# Side-chain swaps in a minibinder against a RimJ/RimL family acetyltransferase

The target is a RimJ/RimL family protein N-acetyltransferase from Paludibacterium. The site comprises its N-terminal strand, a neighbouring helix and nearby loops.

Target sequence: MIELRTQRLTLRQLIETDRDFFFQLNRLPAVMRHIDPARSDAVIERKFQQRMPSWTPEVEHWLALAVIERTSGRPIGLHGFKLASPPLGPAELGYMFLPDSQGQGFAQEATGAVLDFAFDICGLHKATATVTAGNHASEKLLQRMGFRLEGRLRAEYRMDGAWHDDLKYGLLATDRC

Starting binder, 79 residues: SDEERNRQEFILRFPYRKDGHPAVVTVVVQRKGNNLPARVTQSVEIGGGVVSKSKDHVINMALVPSPFAVIQRLARAAQ

The two are predicted to dock like this:
Amino acid sequence: MIELRTQRLTLRQLIETDRDFFFQLNRLPAVMRHIDPARSDAVIERKFQQRMPSWTPEVEHWLALAVIERTSGRPIGLHGFKLASPPLGPAELGYMFLPDSQGQGFAQEATGAVLDFAFDICGLHKATATVTAGNHASEKLLQRMGFRLEGRLRAEYRMDGAWHDDLKYGLLATDRC
Amino acid sequence: SDEERNRQEFILRFPYRKDGHPAVVTVVVQRKGNNLPARVTQSVEIGGGVVSKSKDHVINMALVPSPFAVIQRLARAAQ
């Protein structure tokens, strides 16, 4: 079981008692509007169960971490990655944060820890993220973390009856040296 | 930032069974910056009791292609 510790946060693999928090995040429109706003409970349950097994760089499922504020013990988000070609990268990042936990630098602090784990412990060469165009909070986060825009895929993903562009961001391990 | 990296810990727990009892090897990696070797310590618990003291190892993370694999091998050797 993997746990990352920062100044203010504990990021740890999901446990069964995180189920209600996992469902809470996946049902919040303010969280899911740029990801998948119409997830059924059956889809959410399947995603939760797929993220419960032990993780190593050889597995195909997500490393999924609950982001916990250490002083309160309160879960504030989810973070992690999936490898495109296990045991090799790139590491495709994914993250979701409660709206009332935004604006305090928690997303940046969590992302820094996840990137340090991916690059320095797993020895991966690249991290990636896909952001729906117009998700300005995520675009700004990735830019602050040193990610470079690598492409815009026009009408790539369908949500709420409309086609949306995907922004492709990348960060090399060597970009951080 | 360098200061943020200096405060990070990575904790990896490897559950196993010892003579029918639940056991775990815990490996803690403390990084003091990207230019310094990481300090690696481990402990073993069997049946909820600590039975092995930490071993200190120093790993230059920049010189090892898969630090995760090194950590796994340390944990297996402790079992």

All structures and binding changes here are computed predictions, not measurements. Each variant carries swaps in the binder and is compared with the template, the best design up to that point. Initially, the binder's first strand pairs with the target's N-terminal strand, while binder Phe10 and Phe68 rest against target Phe117 and Ile121.

Variant 1. Arginine 13 to asparagine, with arginine 31 to aspartate, makes the modelled interaction much weaker. In the template, these arginines form salt bridges with target Glu3 and Asp120, respectively. Both positive charges are gone, and an acid near Asp120 could be repelled. The variant has no reliable docked structure, so its contacts cannot be examined.

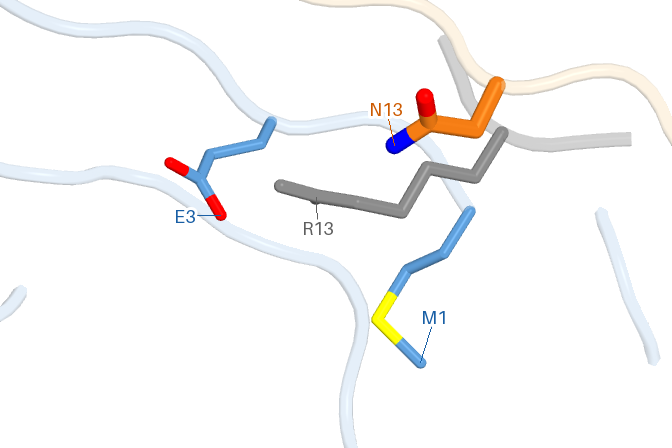
Arginine 13 to asparagine beside target Met1 and Glu3, with the old side chain gray, the new one orange and target residues blue. These views use one predicted model apiece and draw its polar contacts as dashes; some don't hold up in repeat predictions, and the text doesn't count them.

Variant 2. Glutamine 8 to arginine and leucine 12 to phenylalanine are together expected to help. Gln8 hydrogen-bonds to target Asp116, whereas Arg8 forms a salt bridge with it and also lies against target Ala113. Leu12 only grazes the target, but the larger Phe12 reaches the hydrophobic patch of Ile2, Phe117 and Ile121. Either gain could outweigh the loss of binder Arg5's salt bridge to target Asp116. This variant becomes the template.

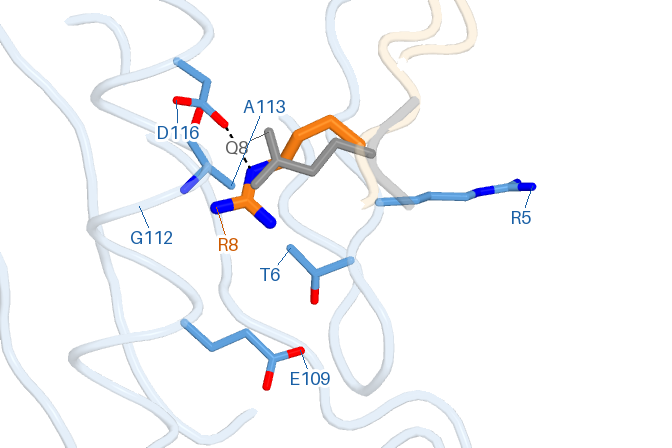
Glutamine 8 to arginine, near target Gly112, Ala113 and Asp116.

Variant 3. Arginine 7 to alanine plus proline 67 to tryptophan leaves predicted binding about the same. Position 7 hardly meets the target with either side chain. Trp67 keeps proline's contact with target Ile121 and adds a backbone hydrogen bond to it, as proline's nitrogen cannot. That brings no evident net benefit, and the template is unchanged.

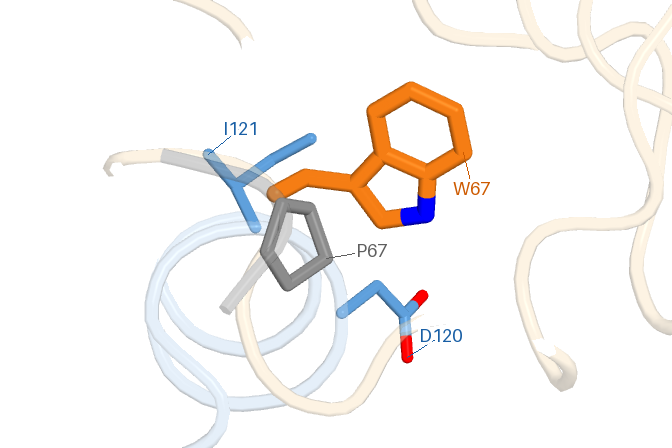
Proline 67 to tryptophan, with target Asp120 and Ile121.

Variant 4. With phenylalanine 12 to alanine and methionine 61 to isoleucine, the binder is predicted to bind worse. Alanine is too short to reach target Ile2, Phe117 and Ile121, and merely brushes Met1. Ile61 sits closer to target Asp120 than methionine does, and binder Arg5 gains salt bridges. Uncovering the hydrophobic patch probably costs more than these changes return. Neither swap is kept.

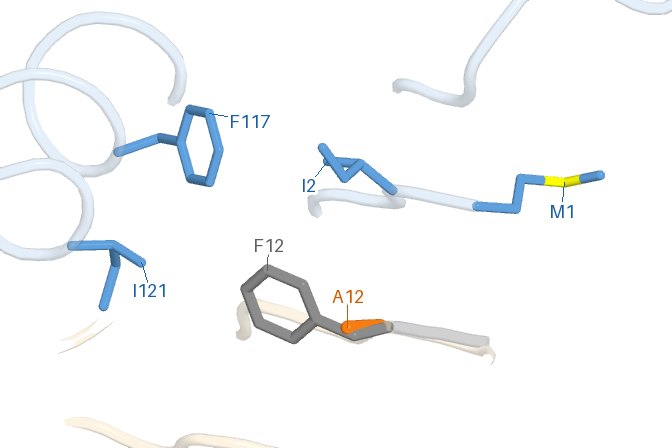
Phenylalanine 12 to alanine, facing target Ile2, Phe117 and Ile121.

Variant 5. Arginine 7 to tryptophan and phenylalanine 10 to methionine make little difference to the modelled interaction. Flexible, nonpolar Met10 preserves the ring's contacts with target Leu4, Phe117 and Ile121, though not with Asp116. Trp7 now leans on that aspartate, while binder Arg8 loses its salt bridge to it. Gains and losses may cancel, and the template stays.

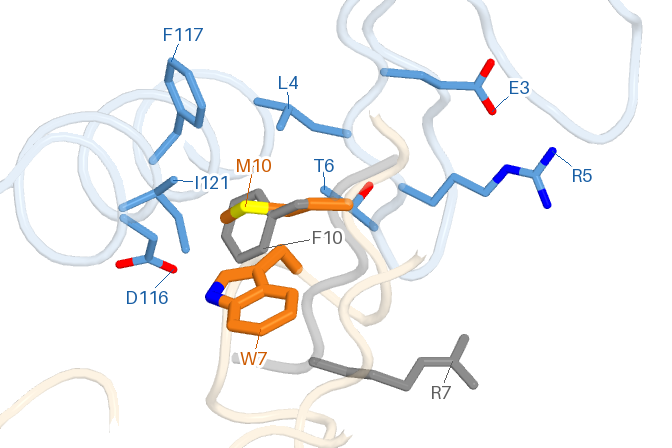
Phenylalanine 10 to methionine and arginine 7 to tryptophan, near target Leu4, Asp116, Phe117 and Ile121.

Variant 6. Isoleucine 11 to glycine, combined with phenylalanine 12 to methionine, is expected to hurt greatly. Gly11 keeps the backbone hydrogen bond to target Glu3 but has no side chain to lay across Glu3 and Arg5. Met12 reaches only Phe117 of the target's patch. Binder Glu9 and Arg13 also lose their salt bridges, perhaps because glycine loosens the strand. Both swaps are discarded.

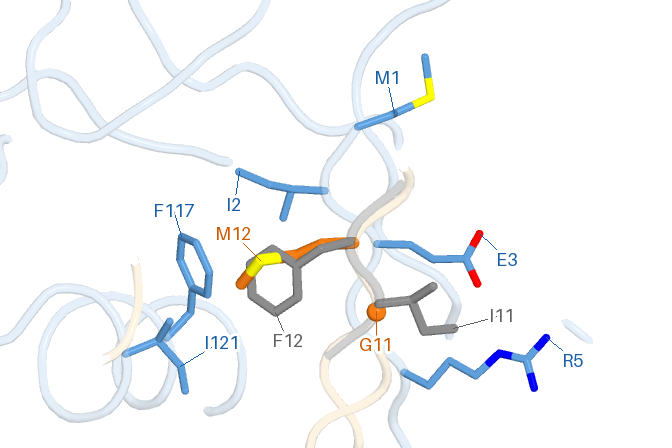
Isoleucine 11 to glycine and phenylalanine 12 to methionine, with target Ile2, Glu3, Arg5 and Phe117.

Variant 7. The modelled interaction gets weaker with isoleucine 11 to valine and phenylalanine 12 to valine. Val11 retains the strand pairing and the contact with target Arg5, giving up only side-chain contact with Glu3. Val12 touches target Ile2 but falls short of Phe117 and Ile121. The missing ring is the likelier cause, and the template stands.

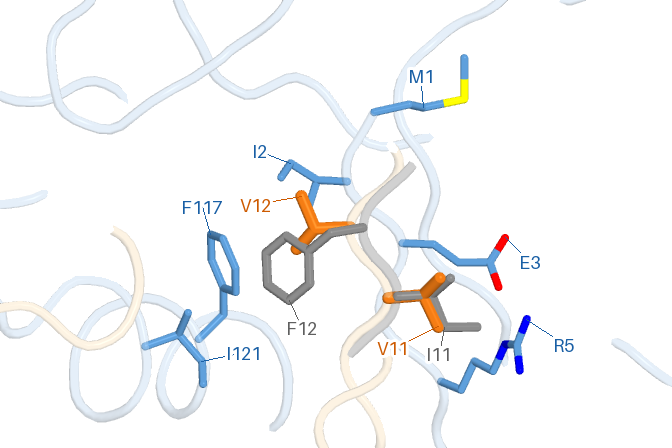
Isoleucine 11 and phenylalanine 12 each to valine, near target Ile2, Glu3, Arg5, Phe117 and Ile121.

Variant 8. A binder carrying isoleucine 11 to valine and asparagine 34 to arginine is predicted to bind better. Val11 behaves as in variant 7. In a binder loop, Asn34 has little contact with the target, whereas the longer Arg34 forms a salt bridge with Asp116 and hydrogen-bonds to the Cys177 backbone. It also lies against target Arg176, despite their like charges. These new contacts plausibly explain the gain, and both swaps enter the template.

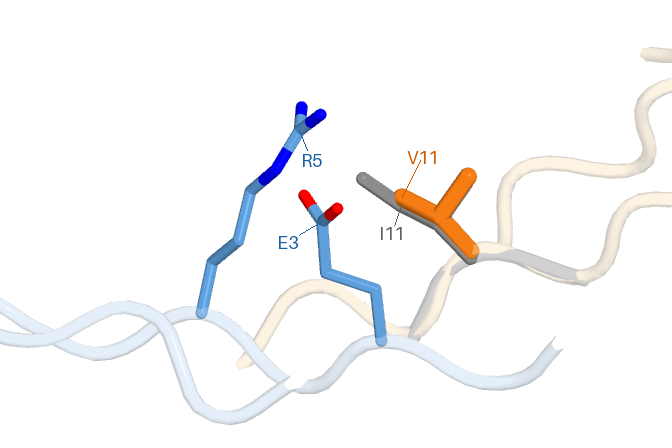
Isoleucine 11 to valine, opposite target Glu3 and Arg5.

Variant 9. Valine 11 to histidine, together with glutamine 72 to asparagine, weakens the modelled interaction. His11 makes the same contacts as valine, and Asn72 loses only a marginal touch on target Thr56. Elsewhere, binder Arg13 loses its salt bridge to target Glu3, and binder Arg34 its bond to target Cys177. Histidine favors strands less than valine does and may unsettle the pairing. The swaps are dropped.

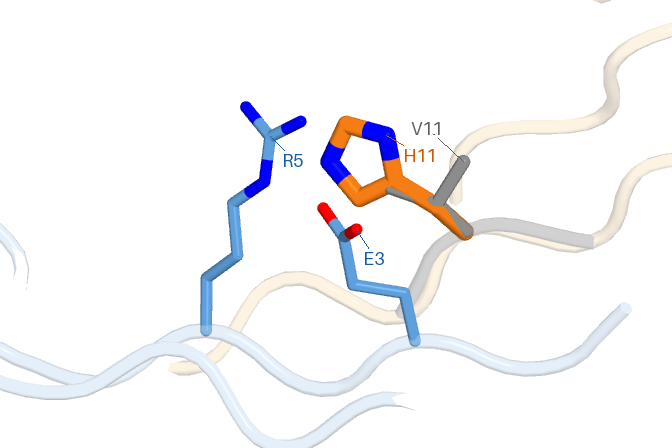
Valine 11 to histidine, opposite target Glu3 and Arg5.

Variant 10. Phenylalanine 10 to tyrosine with arginine 34 to asparagine is predicted to bind far worse. Tyr10 stays on target Leu4, Phe117 and Ile121 but leaves Asp116, and its hydroxyl may be awkward in this largely nonpolar spot. Asn34 keeps none of arginine's contacts, and binder Arg31 also loses a salt bridge to target Asp116. The two effects cannot be separated, and the template is retained.

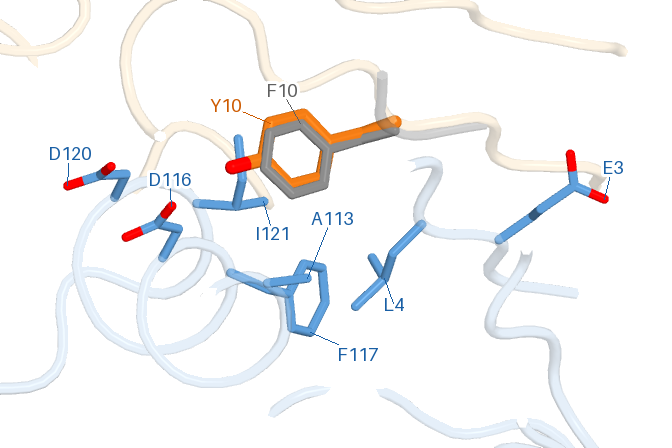
Phenylalanine 10 to tyrosine, among target Leu4, Asp116, Phe117 and Ile121.

Variant 11. Proline 37 to valine and glutamine 72 to glutamate strengthen the modelled interaction. Direct contacts do not explain this: position 37 stays clear of the target, and position 72 still only skims its Thr56. Valine may suit the binder's third strand better than proline, and binder Arg8 gains a hydrogen bond to the target's Gly112 backbone, so the effect could be indirect. Both swaps are carried forward.

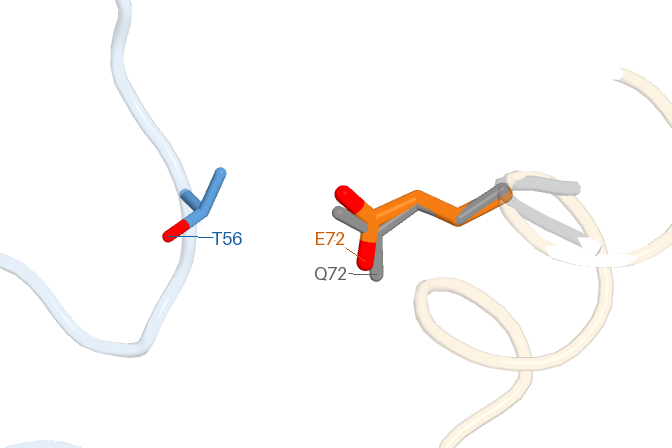
Glutamine 72 to glutamate, near target Thr56.

Variant 12. Arginine 8 to isoleucine plus phenylalanine 10 to leucine is expected to hurt considerably. Ile8 touches target Asp116 but can supply neither the salt bridge nor the hydrogen bond to Gly112. Leu10 keeps the hydrophobic partners but loses Asp116, and binder Phe68 slips off target Trp55 and Cys122. Since methionine is tolerated at position 10 in variant 5, any cost of leucine may reflect its branched shape. The template stays.

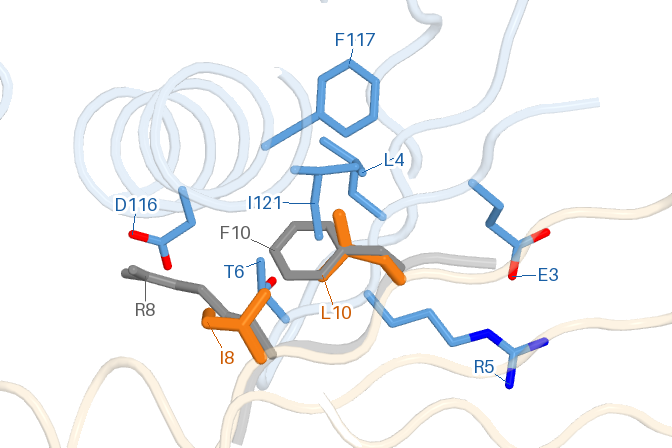
Arginine 8 to isoleucine and phenylalanine 10 to leucine, with target Leu4, Asp116, Phe117 and Ile121.

Variant 13. The modelled interaction gets much weaker with phenylalanine 10 to tryptophan and valine 29 to threonine. Trp10 meets the same target residues as phenylalanine, and position 29 remains at the fringe of target Ile121. However, binder Arg8 leaves target Gly112, and binder Phe68 leaves target Trp55. The bulkier ring may shift the binder, or polar threonine may disturb its own packing. Neither swap is adopted.

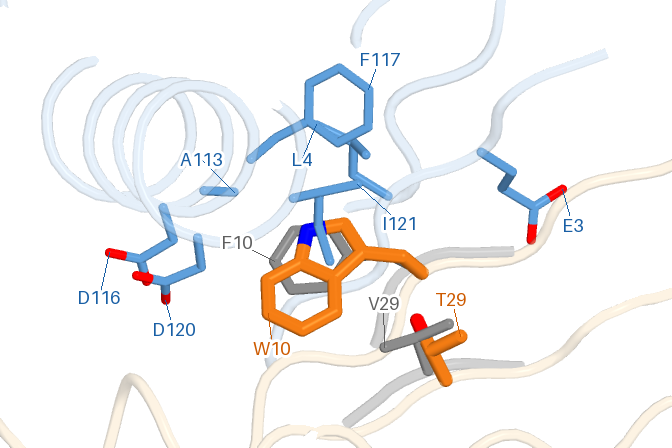
Phenylalanine 10 to tryptophan and valine 29 to threonine, near target Leu4, Asp116, Phe117 and Ile121.

Variant 14. Arginine 7 to histidine and arginine 13 to histidine leave the modelled interaction essentially level. His7 picks up a contact with target Gln7. His13 keeps the backbone bond to target Met1, losing both the salt bridge to Glu3 and a potentially repulsive approach to the target's Arg5. That salt bridge thus looks dispensable, which casts more suspicion on Asp31 in variant 1. The template is unchanged.

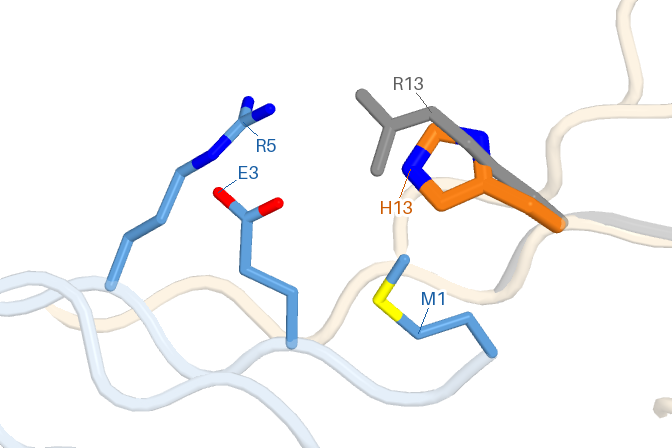
Arginine 13 to histidine, beside target Met1, Glu3 and Arg5.

Variant 15. Valine 11 to isoleucine, with histidine 21 to asparagine, is predicted to bind about equally well. Ile11 regains side-chain contact with target Glu3, while binder Glu9 loses its salt bridge to target Arg5. Position 21 is away from the interface. Either β-branched residue seems to serve at position 11, supporting Arg34 as the source of the gain in variant 8. The template keeps Val11 and His21.

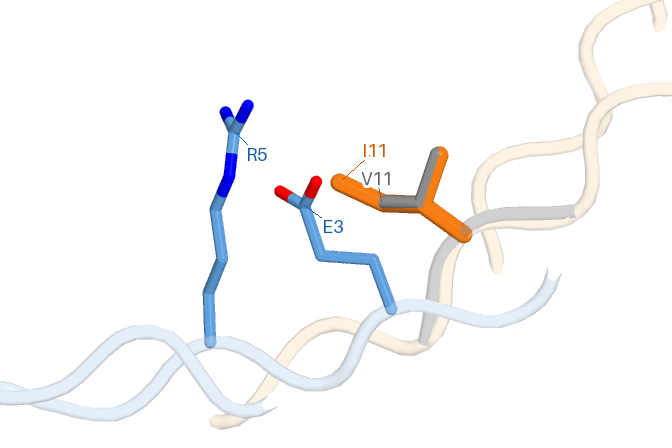
Valine 11 to isoleucine, opposite target Glu3 and Arg5.

Variant 16. Methionine 61 to arginine and proline 67 to isoleucine are together expected to hurt. Arg61 replaces methionine's simple contact with target Asp120 by a salt bridge, but binder Arg31 loses its own, so the arginines may compete. Ile67 rests on target Ile121 as proline does, while binder Leu36 comes away from that residue and binder Phe68 from target Trp55. Both swaps are set aside.

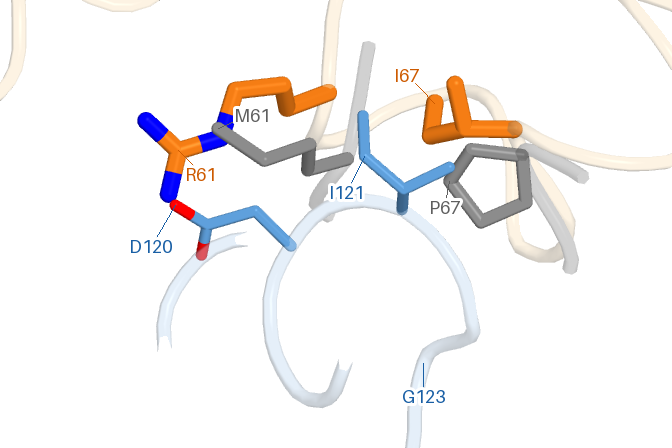
Methionine 61 to arginine and proline 67 to isoleucine, near target Asp120 and Ile121.

Variant 17. With glutamate 9 to threonine and phenylalanine 68 to threonine, the modelled interaction gets weaker. Thr9 keeps the backbone pairing with target Arg5 but loses the salt bridge. Thr68 holds on to target Pro57, Ile121 and Cys122, yet is too small to reach Ile2, Trp55, Thr56 and Phe117. As variant 15 tolerates losing the same salt bridge, the ring is probably the greater loss. The template stands.

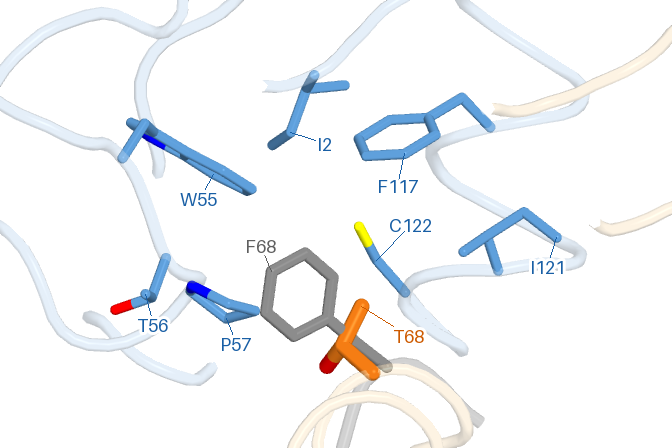
Phenylalanine 68 to threonine, among target Ile2, Trp55, Pro57, Phe117 and Ile121.

The best design is variant 11, which is predicted to bind far better than the start and has a confidently modelled interface. Its new residues are Arg8, Val11, Phe12, Arg34, Val37 and Glu72.

Final sequence: SDEERNRREFVFRFPYRKDGHPAVVTVVVQRKGRNLVARVTQSVEIGGGVVSKSKDHVINMALVPSPFAVIERLARAAQ

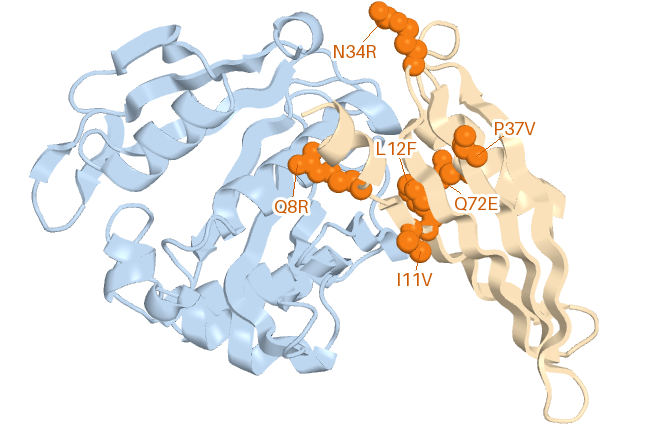
The final complex, with the target pale blue, the binder pale orange and side chains that differ from the start as orange spheres.

For this target, the predictions favor a binder strand paired with target Met1, Glu3 and Arg5, with valine or isoleucine at binder position 11. They favor phenylalanines at binder positions 10, 12 and 68 to cover the hydrophobic surface around target Ile2, Leu4, Phe117 and Ile121, with methionine a possible alternative at 10. Arginines at binder positions 8 and 31 complement target Asp116 and Asp120. Arginine at 34 also appears useful, although it is not among the final model's main contacts. Binder positions 7 and 13 seem more permissive.

Because the swaps come in pairs, the cautions are inferences. The predictions disfavor smaller side chains at binder positions 12 and 68, glycine or histidine at 11, and tyrosine, leucine or tryptophan at 10. They also argue against an acid at 31, or another arginine at 61 competing for target Asp120.